# Antibody substitutions at the surface of ThiS

Our target was the thiamine biosynthesis protein ThiS from Vibrionaceae: MTTTTAIQIRVNDKPVEIPADDTTLSALLTQLAMPLDATAVALNDEIVARSAWDATVLSAGDRIALFQAIAGG

We began with this antibody Fv, numbered sequentially along each chain: VH: EVQLVQSGAEVKKPGESLKISCKGSGYTDTLYNDGWVRQMPGKGLEWMGIINPDLDVIRYSPSFQGQVTISADKSITTAYLQWSSLKASDTAMYYCARKGVGKDGWKFALWGQGTLVTVSS VL: DIVMTQTPLSSPVTLGQPASISCRSSQSLVSSSGTNRLSWLQQRPGQPPRLLIYEASNRFSGVPDRFSGSGAGTDFTLKISRVEAEDVGVYYCMQLLEIPNTFGGGTKVEIK

Structure prediction before any mutation:
């Protein structure tokens, strides 16, 4: 098996190297074990709605901010 | 060589508390997940839960939710598994395992040596 | 939760002969990127589990080439082309598609 090309992104300011053939936002969130119903995501400072995660393709240099959404009390 | 080193075997009585540890080698500035796996005597593997220390995410298998506490101290690259009140049925081998993120995010490549917990009166 | 079912439960084999272990999942393990989120683990007697195969067919570093994985979707196979004495142990499949991750019940390989 040949080495797959990878891209580098940042997740909460930490570098992450992902294979170029596995670059959806939903794949990233699943491998981080994020509780998807309670996670808010910003890609390059713009909120990405949960309905768009499967279709959102990450590019080299993308900055992802993850945080848990808290229901108002 | 990168390793996960677990704390030593424990012999406890029902009702006692216990916290066991899994220490990894110092790592770079990358994300990772530590998981805990139970193996009851003569039985198979059971996934208990997982923690991402940098994101403060903890997820449990439903069978273990409320039964144990998973935690970590990222300053010393150590994950913990904790019981507030042990039962005899908690007698088992407990393994930790680590997976990365990104290209390493779909495999648990590192496994600890196991911690045997024996709970008997 | 994804249920993982392994067959056989026990596989006694003659040294040097092949062994084949089946794993079936209750739902497809294919991710949105088209890869299968399935690993195979080996547990030798008295030892912790170790990774053999990841993503259904990729052999992990240091794993002998007599081990191979195949399959997709819901049906997966681990093969040992020529069983050696050191291959005695229990083999588990594990799905990593969803939390909670889940294991198969295990297949014991032993020399007859």
């Amino acid at each position: 098996m040949t080495t797959t090309t990878a891209i580098q992104i940042r997740v909460n300011d930490k570098p992450v190297e992902i294979p170029a053939d596995d670059t959806t936002l939903s794949a990233l969130l699943t491998q981080l074990a994020m509780p998807l119903d309670a996670t808010a995501v910003a890609l390059n400072d713009e909120i990405v709605a949960r309905s768009a995660w499967d279709a959102t393709v990450l590019s080299a240099g993308d900055r992802i901010a993850l945080f848990q959404a808290i229901a108002g009390g | 060589e990168v390793q996960l080193v677990q704390s030593g075997a424990e012999v406890k009585k029902p009702g006692e508390s216990l916290k066991i540890s899994c220490k990894g080698s110092g790592y770079t500035d990358t994300l990772y997940n530590d998981g805990w796996v139970r193996q009851m005597p003569g039985k198979g593997l059971e996934w208990m839960g997982i923690i991402n220390p940098d994101l403060d995410v903890i997820r449990y298998s439903p069978s273990f939710q409320g039964q144990v506490t998973i935690s970590a101290d990222k300053s010393i690259t150590t994950a913990y598994l904790q019981w507030s009140s042990l039962k005899a049925s908690d007698t088992a081998m407990y393994y930790c395992a680590r997976k990365g993120v990104g290209k390493d995010g779909w495999k648990f490549a590192l496994w600890g040596q196991g911690t045997l917990v024996t709970v008997s009166s | 939760d994804i249920v993982m079912t392994q067959t056989p439960l026990s596989s006694p084999v003659t040294l040097g002969q092949p062994a084949s272990i089946s794993c079936r999942s209750s739902q497809s393990l294919v991710s949105s990127s088209g890869t299968n989120r399935l690993s195979w683990l080996q547990q030798r007697p008295g030892q912790p589990p170790r990774l053999l195969i990841y993503e259904a067919s990729n052999r992990f570093s240091g794993v002998p080439d007599r081990f191979s994985g195949s399959g997709a979707g819901t049906d997966f196979t681990l093969k040992i082309s020529r069983v050696e004495a050191e291959d005695v142990g229990v083999y588990y499949c594990m799905q990593l598609l969803e939390i909670p991750n889940t294991f198969g019940g295990g297949t014991k390989v032993e020399i007859k």

All structures and effects on binding described here were computed, and none was measured at the bench.

## CDR-H1 and CDR-H2 near target V11

The first design, heavy-chain L31I in CDR-H1, was predicted to be neutral. Leucine had rested against target V11 and K14, and isoleucine did the same. Small gains in neighboring CDR-H2 brought no overall advantage. Either hydrophobic isomer apparently served here, and the starting sequence remained the parent, the best design so far and the basis for the next.

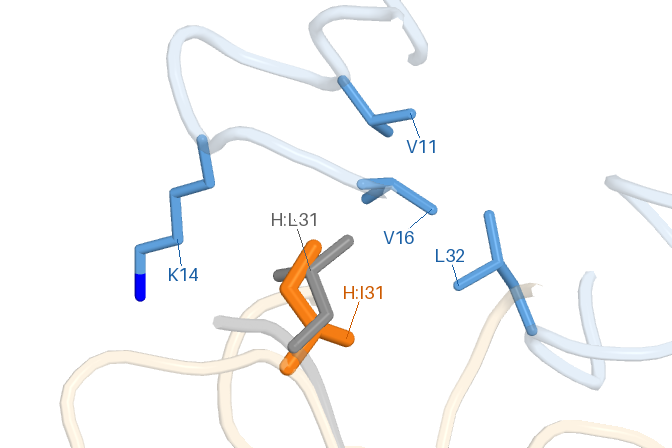
Heavy-chain L31I beside target V11 and K14, with the old side chain in gray, the new one in orange and target residues in blue. Here and below, any dashes link polar atoms that lie close in one sampled model; the text goes by what most predictions agree on, which may be fewer bonds.

Heavy-chain L55F, in CDR-H2, was predicted to boost binding greatly. Leucine had touched target N12 and L32; phenylalanine kept both and also reached V11 and L66. Heavy-chain N52 gained a hydrogen bond to the target L32 backbone, although heavy-chain L31 and V101 gave up some packing. The broad ring probably covered this hydrophobic patch more fully. This design became the parent.

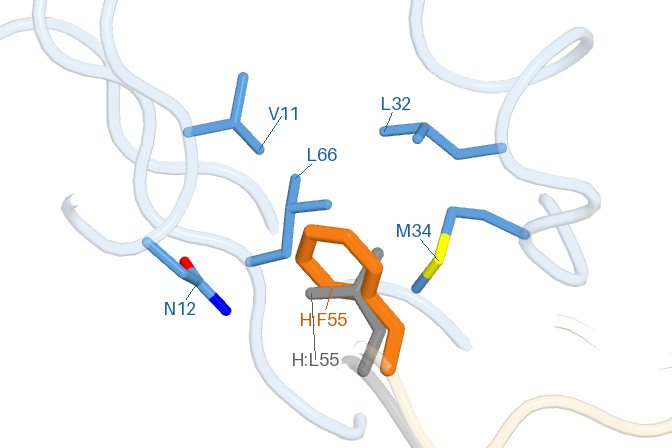
Heavy-chain L55F among target V11, N12, L32, M34 and L66.

## CDR-H3, CDR-L1 and CDR-H2 around the target Q31 helix

Next came heavy-chain G105N in CDR-H3, which the calculation disfavored. Glycine had only grazed target Q31, whereas asparagine hydrogen-bonded to it and leaned against P19. Meanwhile, heavy-chain F55 lost target N12 and L66, and heavy-chain V101 lost target L32. Making room for a side chain may have disturbed packing elsewhere, so glycine stayed.

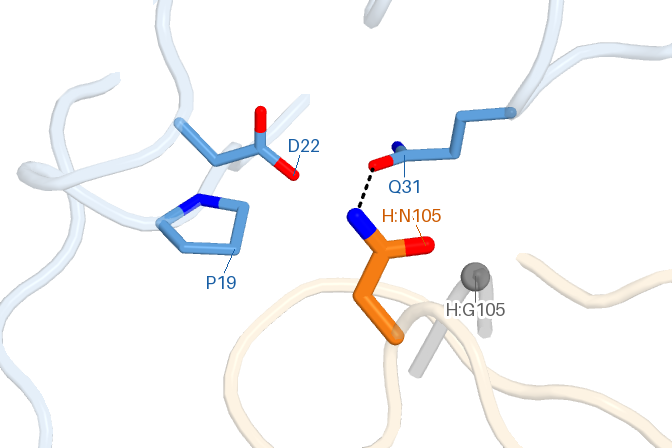
Heavy-chain G105N with target P19, D22 and Q31.

Over in CDR-L1, light-chain S32G underperformed in silico. Serine had hydrogen-bonded to target T24 and S26 and lain against T24 and D54. Glycine made no consistent contact with the target. The likely cost was the hydroxyl, a natural partner for those small polar side chains, and the parent was kept.

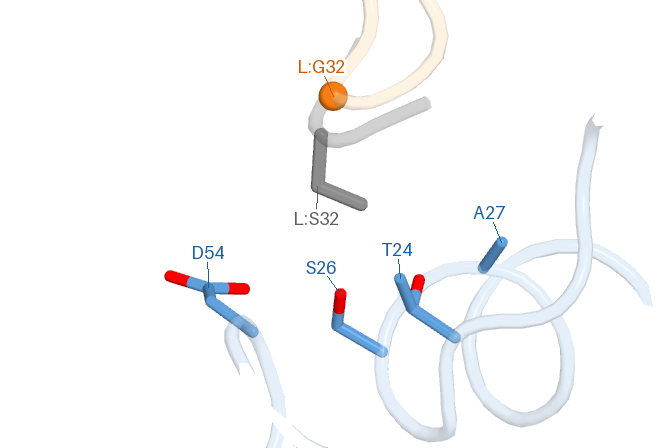
Light-chain S32G near target T24, S26 and D54.

Back in CDR-H2, heavy-chain V57W was disfavored by the calculation. Valine had sat against target A33 and M34, and tryptophan extended that footprint to L32, P35, T39 and L66. But nearby heavy-chain R59 lost its hydrogen bond to the target A33 backbone and its contact with P35. The bulky ring seems to have gained surface at its neighbor's expense, and it was not carried forward.

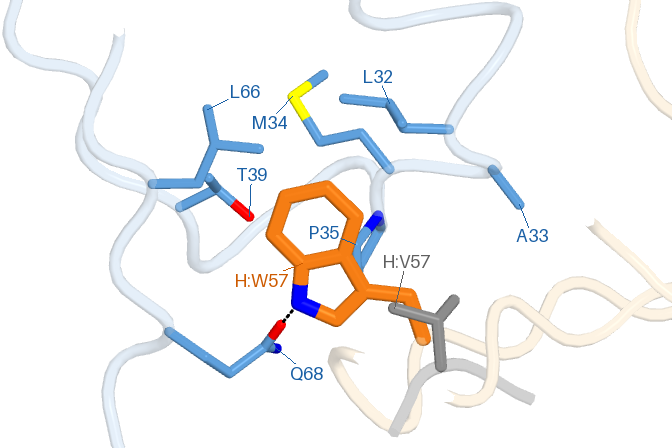
Heavy-chain V57W with target L32, A33, M34, P35, T39 and L66.

## CDR-L1 and the acidic loop

Light-chain T35F outperformed the parent in silico. Threonine had made no lasting contact, while phenylalanine lay against target D21 and D22. An aromatic ring is not an obvious partner for aspartates, but it can cover the backbone and methylene groups of an exposed loop, and that extra reach plausibly explained the gain. The new parent carried light-chain T35F alongside heavy-chain L55F.

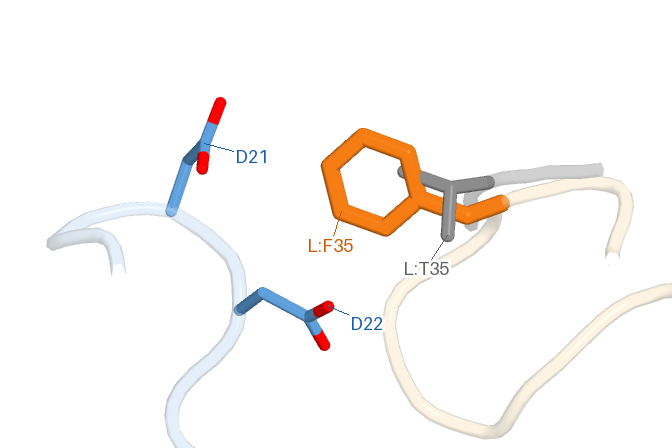
Light-chain T35F beside target D21 and D22.

At the same position, light-chain F35K was predicted to leave binding about unchanged. Like phenylalanine, lysine touched target D21 and D22, and it added a salt bridge to D21. Light-chain S33 also gained a hydrogen bond to target T24. Exposed salt bridges compete with water, so reaching the loop may have mattered more than matching its charge. Phenylalanine stayed.

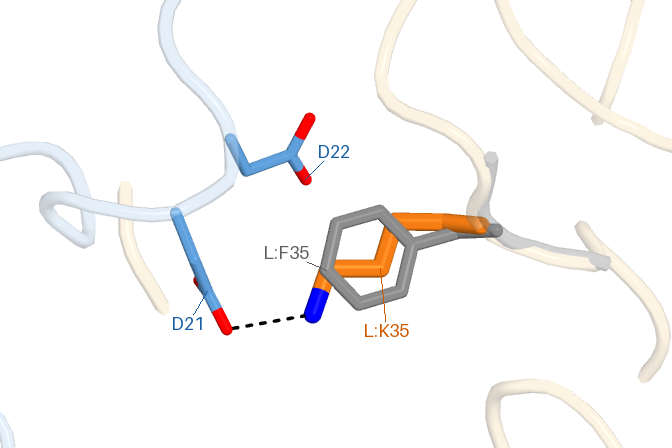
Light-chain F35K beside target D21 and D22.

The calculation strongly disfavored light-chain S33Y. Serine had nestled against target D22 and hydrogen-bonded to it. Tyrosine spread across D21, D22 and T24 without that bond, and neighboring light-chain S32 lost its hydrogen bonds to target T24 and S26. Salt bridges gained by the heavy chain did not compensate. Tyrosine presumably held its hydroxyl too far out for this close polar network, and the parent stood.

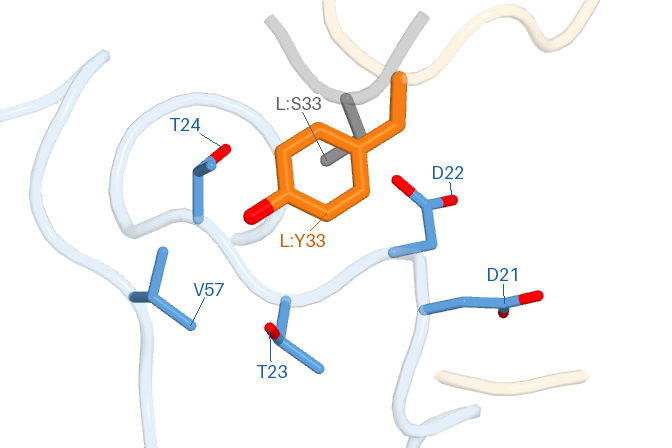
Light-chain S33Y with target D21, D22, T23 and T24.

Further along the loop, light-chain R37W was predicted to diminish binding sharply. Arginine had formed a salt bridge with target D22, while tryptophan merely brushed D22 and Q31. Packing also shifted across the interface, with heavy-chain L31 gaining target L32 as heavy-chain F55 and V101 lost it. Here, unlike at light-chain position 35, positive charge appeared important, and arginine was retained.

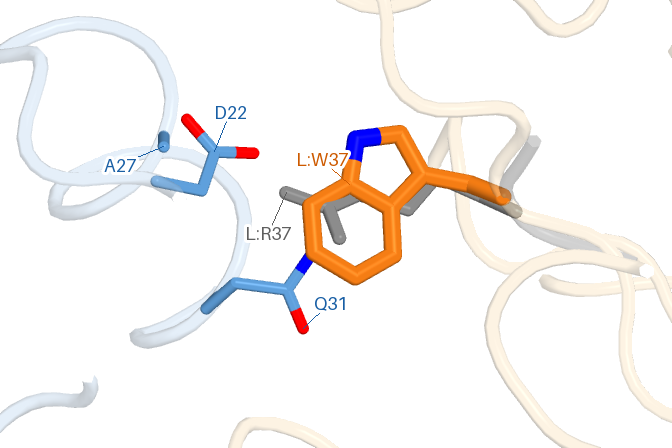
Light-chain R37W near target D22, A27 and Q31.

## CDR-H2 and the loop from target A33 to P35

Heavy-chain V57I performed on a par with the parent in silico. Isoleucine preserved valine's contacts with target A33 and M34 and added P35. Both side chains branch at the beta carbon, so the extra methyl group probably fitted without changing much. With no advantage to carry forward, valine remained.

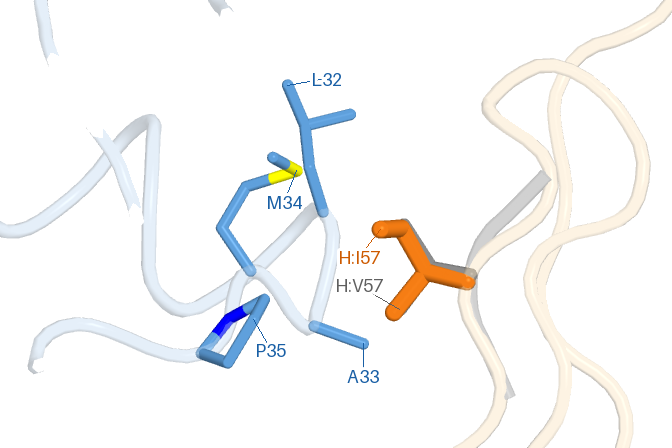
Heavy-chain V57I alongside target A33, M34 and P35.

Heavy-chain V57K was predicted to be highly deleterious. Lysine touched target M34 and P35 but abandoned valine's contact with A33. Heavy-chain R59 lost its hydrogen bond to the target A33 backbone, as did heavy-chain N33 with the target Q31 backbone. A long, charged side chain seemed poorly suited to this nonpolar stretch, and the design was set aside.

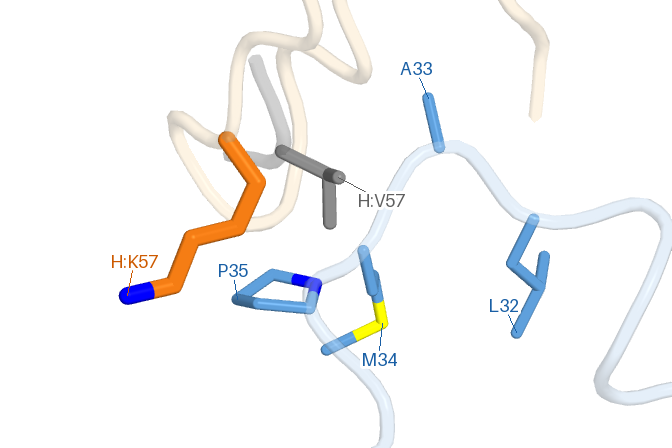
Heavy-chain V57K alongside target A33, M34 and P35.

## CDR-H3 and the target's N-terminal strands

Heavy-chain K103L was predicted to be beneficial. Lysine had formed a salt bridge with target E17 in the starting design, but in the current parent it only rested on P19. Leucine kept P19 and reached T4 and A6, while adjacent heavy-chain G102 gained a backbone-to-backbone hydrogen bond with target E17. A nonpolar side chain probably matched this surface better and helped the loop settle against the strand. This design became the parent.

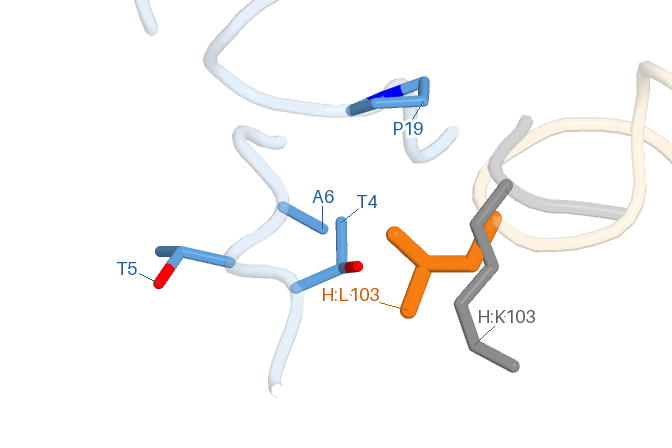
Heavy-chain K103L with target T4, T5, A6 and P19.

## CDR-L1 beside target D21 and D22

Light-chain S33Y, now made on the updated parent, again underperformed by a wide margin in silico. Tyrosine once more exchanged serine's hydrogen bond to target D22 for broader contact with D21, D22 and T24. The bond between heavy-chain G102 and target E17 also disappeared. Seeing this outcome on both parents strengthened the inference that the site suited a small hydrogen-bonding residue, and serine stayed.

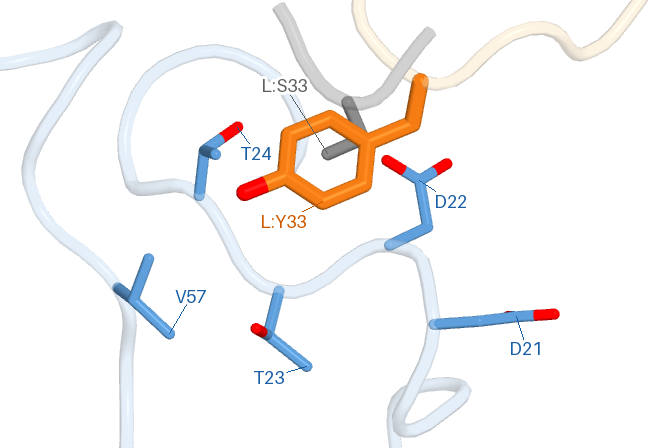
Light-chain S33Y near target D21, D22, T23 and T24.

Light-chain F35I was predicted to diminish binding. Phenylalanine had spanned target D21 and D22, but isoleucine reached only D22, and heavy-chain G102 lost its bond to target E17. Consider the whole series: phenylalanine and lysine both reached D21, while the shorter, beta-branched threonine and isoleucine did not. That pattern pointed to reach more than hydrophobicity. The parent kept phenylalanine.

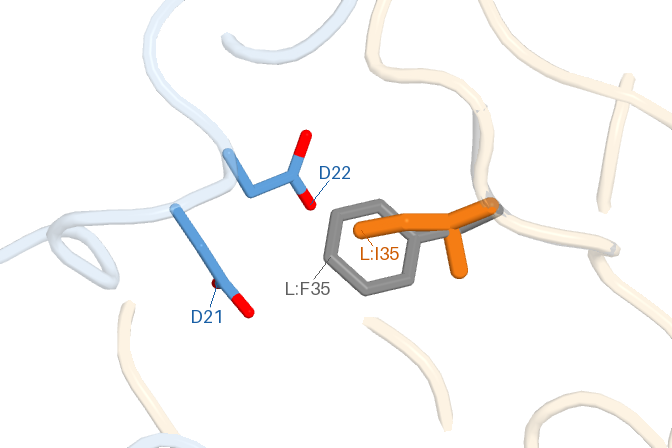
Light-chain F35I beside target D21 and D22.

## CDR-H2 and CDR-H1 around target L32

Heavy-chain F55I was strongly disfavored by the calculation. In this parent the ring lay against target V11, K14 and L32, whereas isoleucine touched only M34. A salt bridge gained between heavy-chain D54 and target K14 did not make up the difference. Since leucine had also fared much worse than phenylalanine, the ring's size and flat shape were probably what counted, and it was retained.

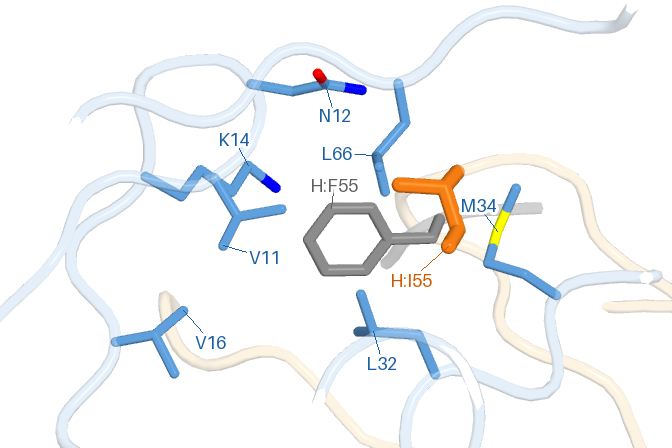
Heavy-chain F55I among target V11, K14, L32 and M34.

With heavy-chain V57L, predicted binding fell steeply. Valine had contacted target A33 and M34; leucine met M34, P35 and Q68 instead, and heavy-chain F55 lost target V11 and K14. Recall that isoleucine, the same size as leucine, had been tolerated. Beta branching may have kept the side chain over target A33 without unsettling its neighbors. Leucine and lysine, which both lost that contact, fared worst. Valine stayed.

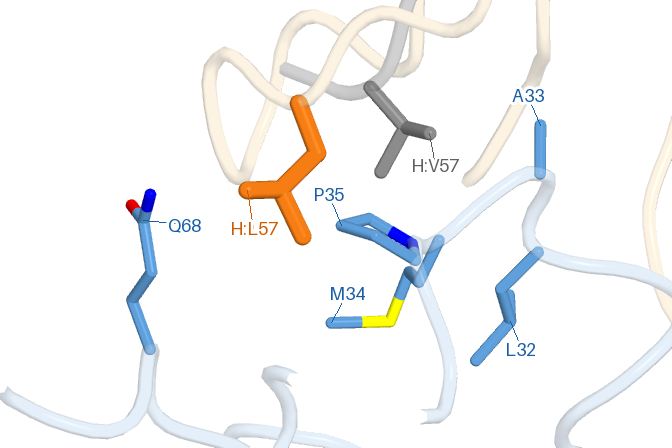
Heavy-chain V57L alongside target A33, M34, P35 and Q68.

In CDR-H1, heavy-chain N33Y was predicted to be severely deleterious. Asparagine had hydrogen-bonded to the target Q31 backbone. Tyrosine instead pressed against target L32 and bonded to its backbone, while heavy-chain N52 lost its own bond there and heavy-chain V57 lost target M34. The larger residue likely disrupted a network suited to short polar side chains, and the parent was unchanged.

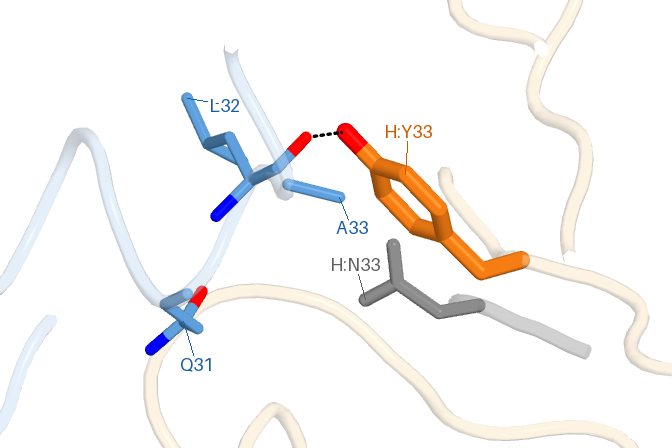
Heavy-chain N33Y with target Q31, L32 and A33.

## The interface as a whole

The best design combined heavy-chain L55F/K103L with light-chain T35F. It far outperformed the starting antibody in silico, and its interface was predicted with confidence.

Its sequence was: VH: EVQLVQSGAEVKKPGESLKISCKGSGYTDTLYNDGWVRQMPGKGLEWMGIINPDFDVIRYSPSFQGQVTISADKSITTAYLQWSSLKASDTAMYYCARKGVGLDGWKFALWGQGTLVTVSS VL: DIVMTQTPLSSPVTLGQPASISCRSSQSLVSSSGFNRLSWLQQRPGQPPRLLIYEASNRFSGVPDRFSGSGAGTDFTLKISRVEAEDVGVYYCMQLLEIPNTFGGGTKVEIK

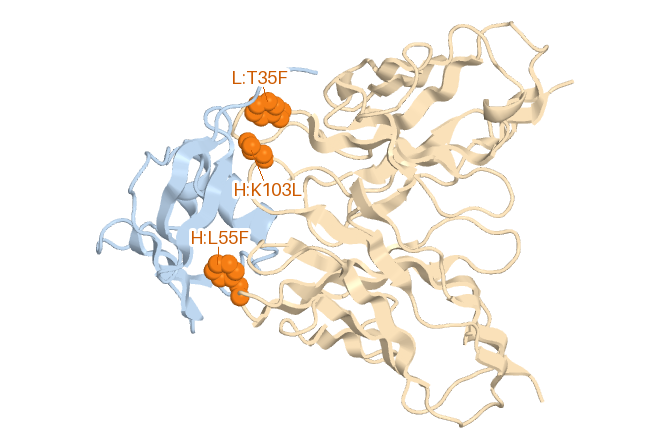
The whole final complex, with the target in pale blue, the antibody in pale orange and the side chains that differ from the start as orange spheres.

So what did ThiS want from a binder? On its nonpolar surfaces, the predictions favored an aromatic ring at heavy-chain 55 against target V11 and L32, leucine at heavy-chain 103 against target A6 and P19, and valine or isoleucine at heavy-chain 57 over target A33 and M34. Heavy-chain 31 accepted either leucine or isoleucine.

Around the acidic loop, they favored serines at light-chain 32 and 33 for close hydrogen bonds, arginine at light-chain 37 to pair with target D22, and a side chain at light-chain 35 long enough to reach target D21.

Along the target backbone from Q31 to M34, the modelled interface drew hydrogen bonds from heavy-chain N33, N52, R59 and K99, while heavy-chain W106 covered the adjoining helix. Of these, only N33 was varied.

The predictions argued against bulk at position 33 of either chain, asparagine in place of heavy-chain G105, and leucine, lysine or tryptophan at heavy-chain 57. Overall, they favored extending contact where the surrounding hydrogen bonds stayed intact.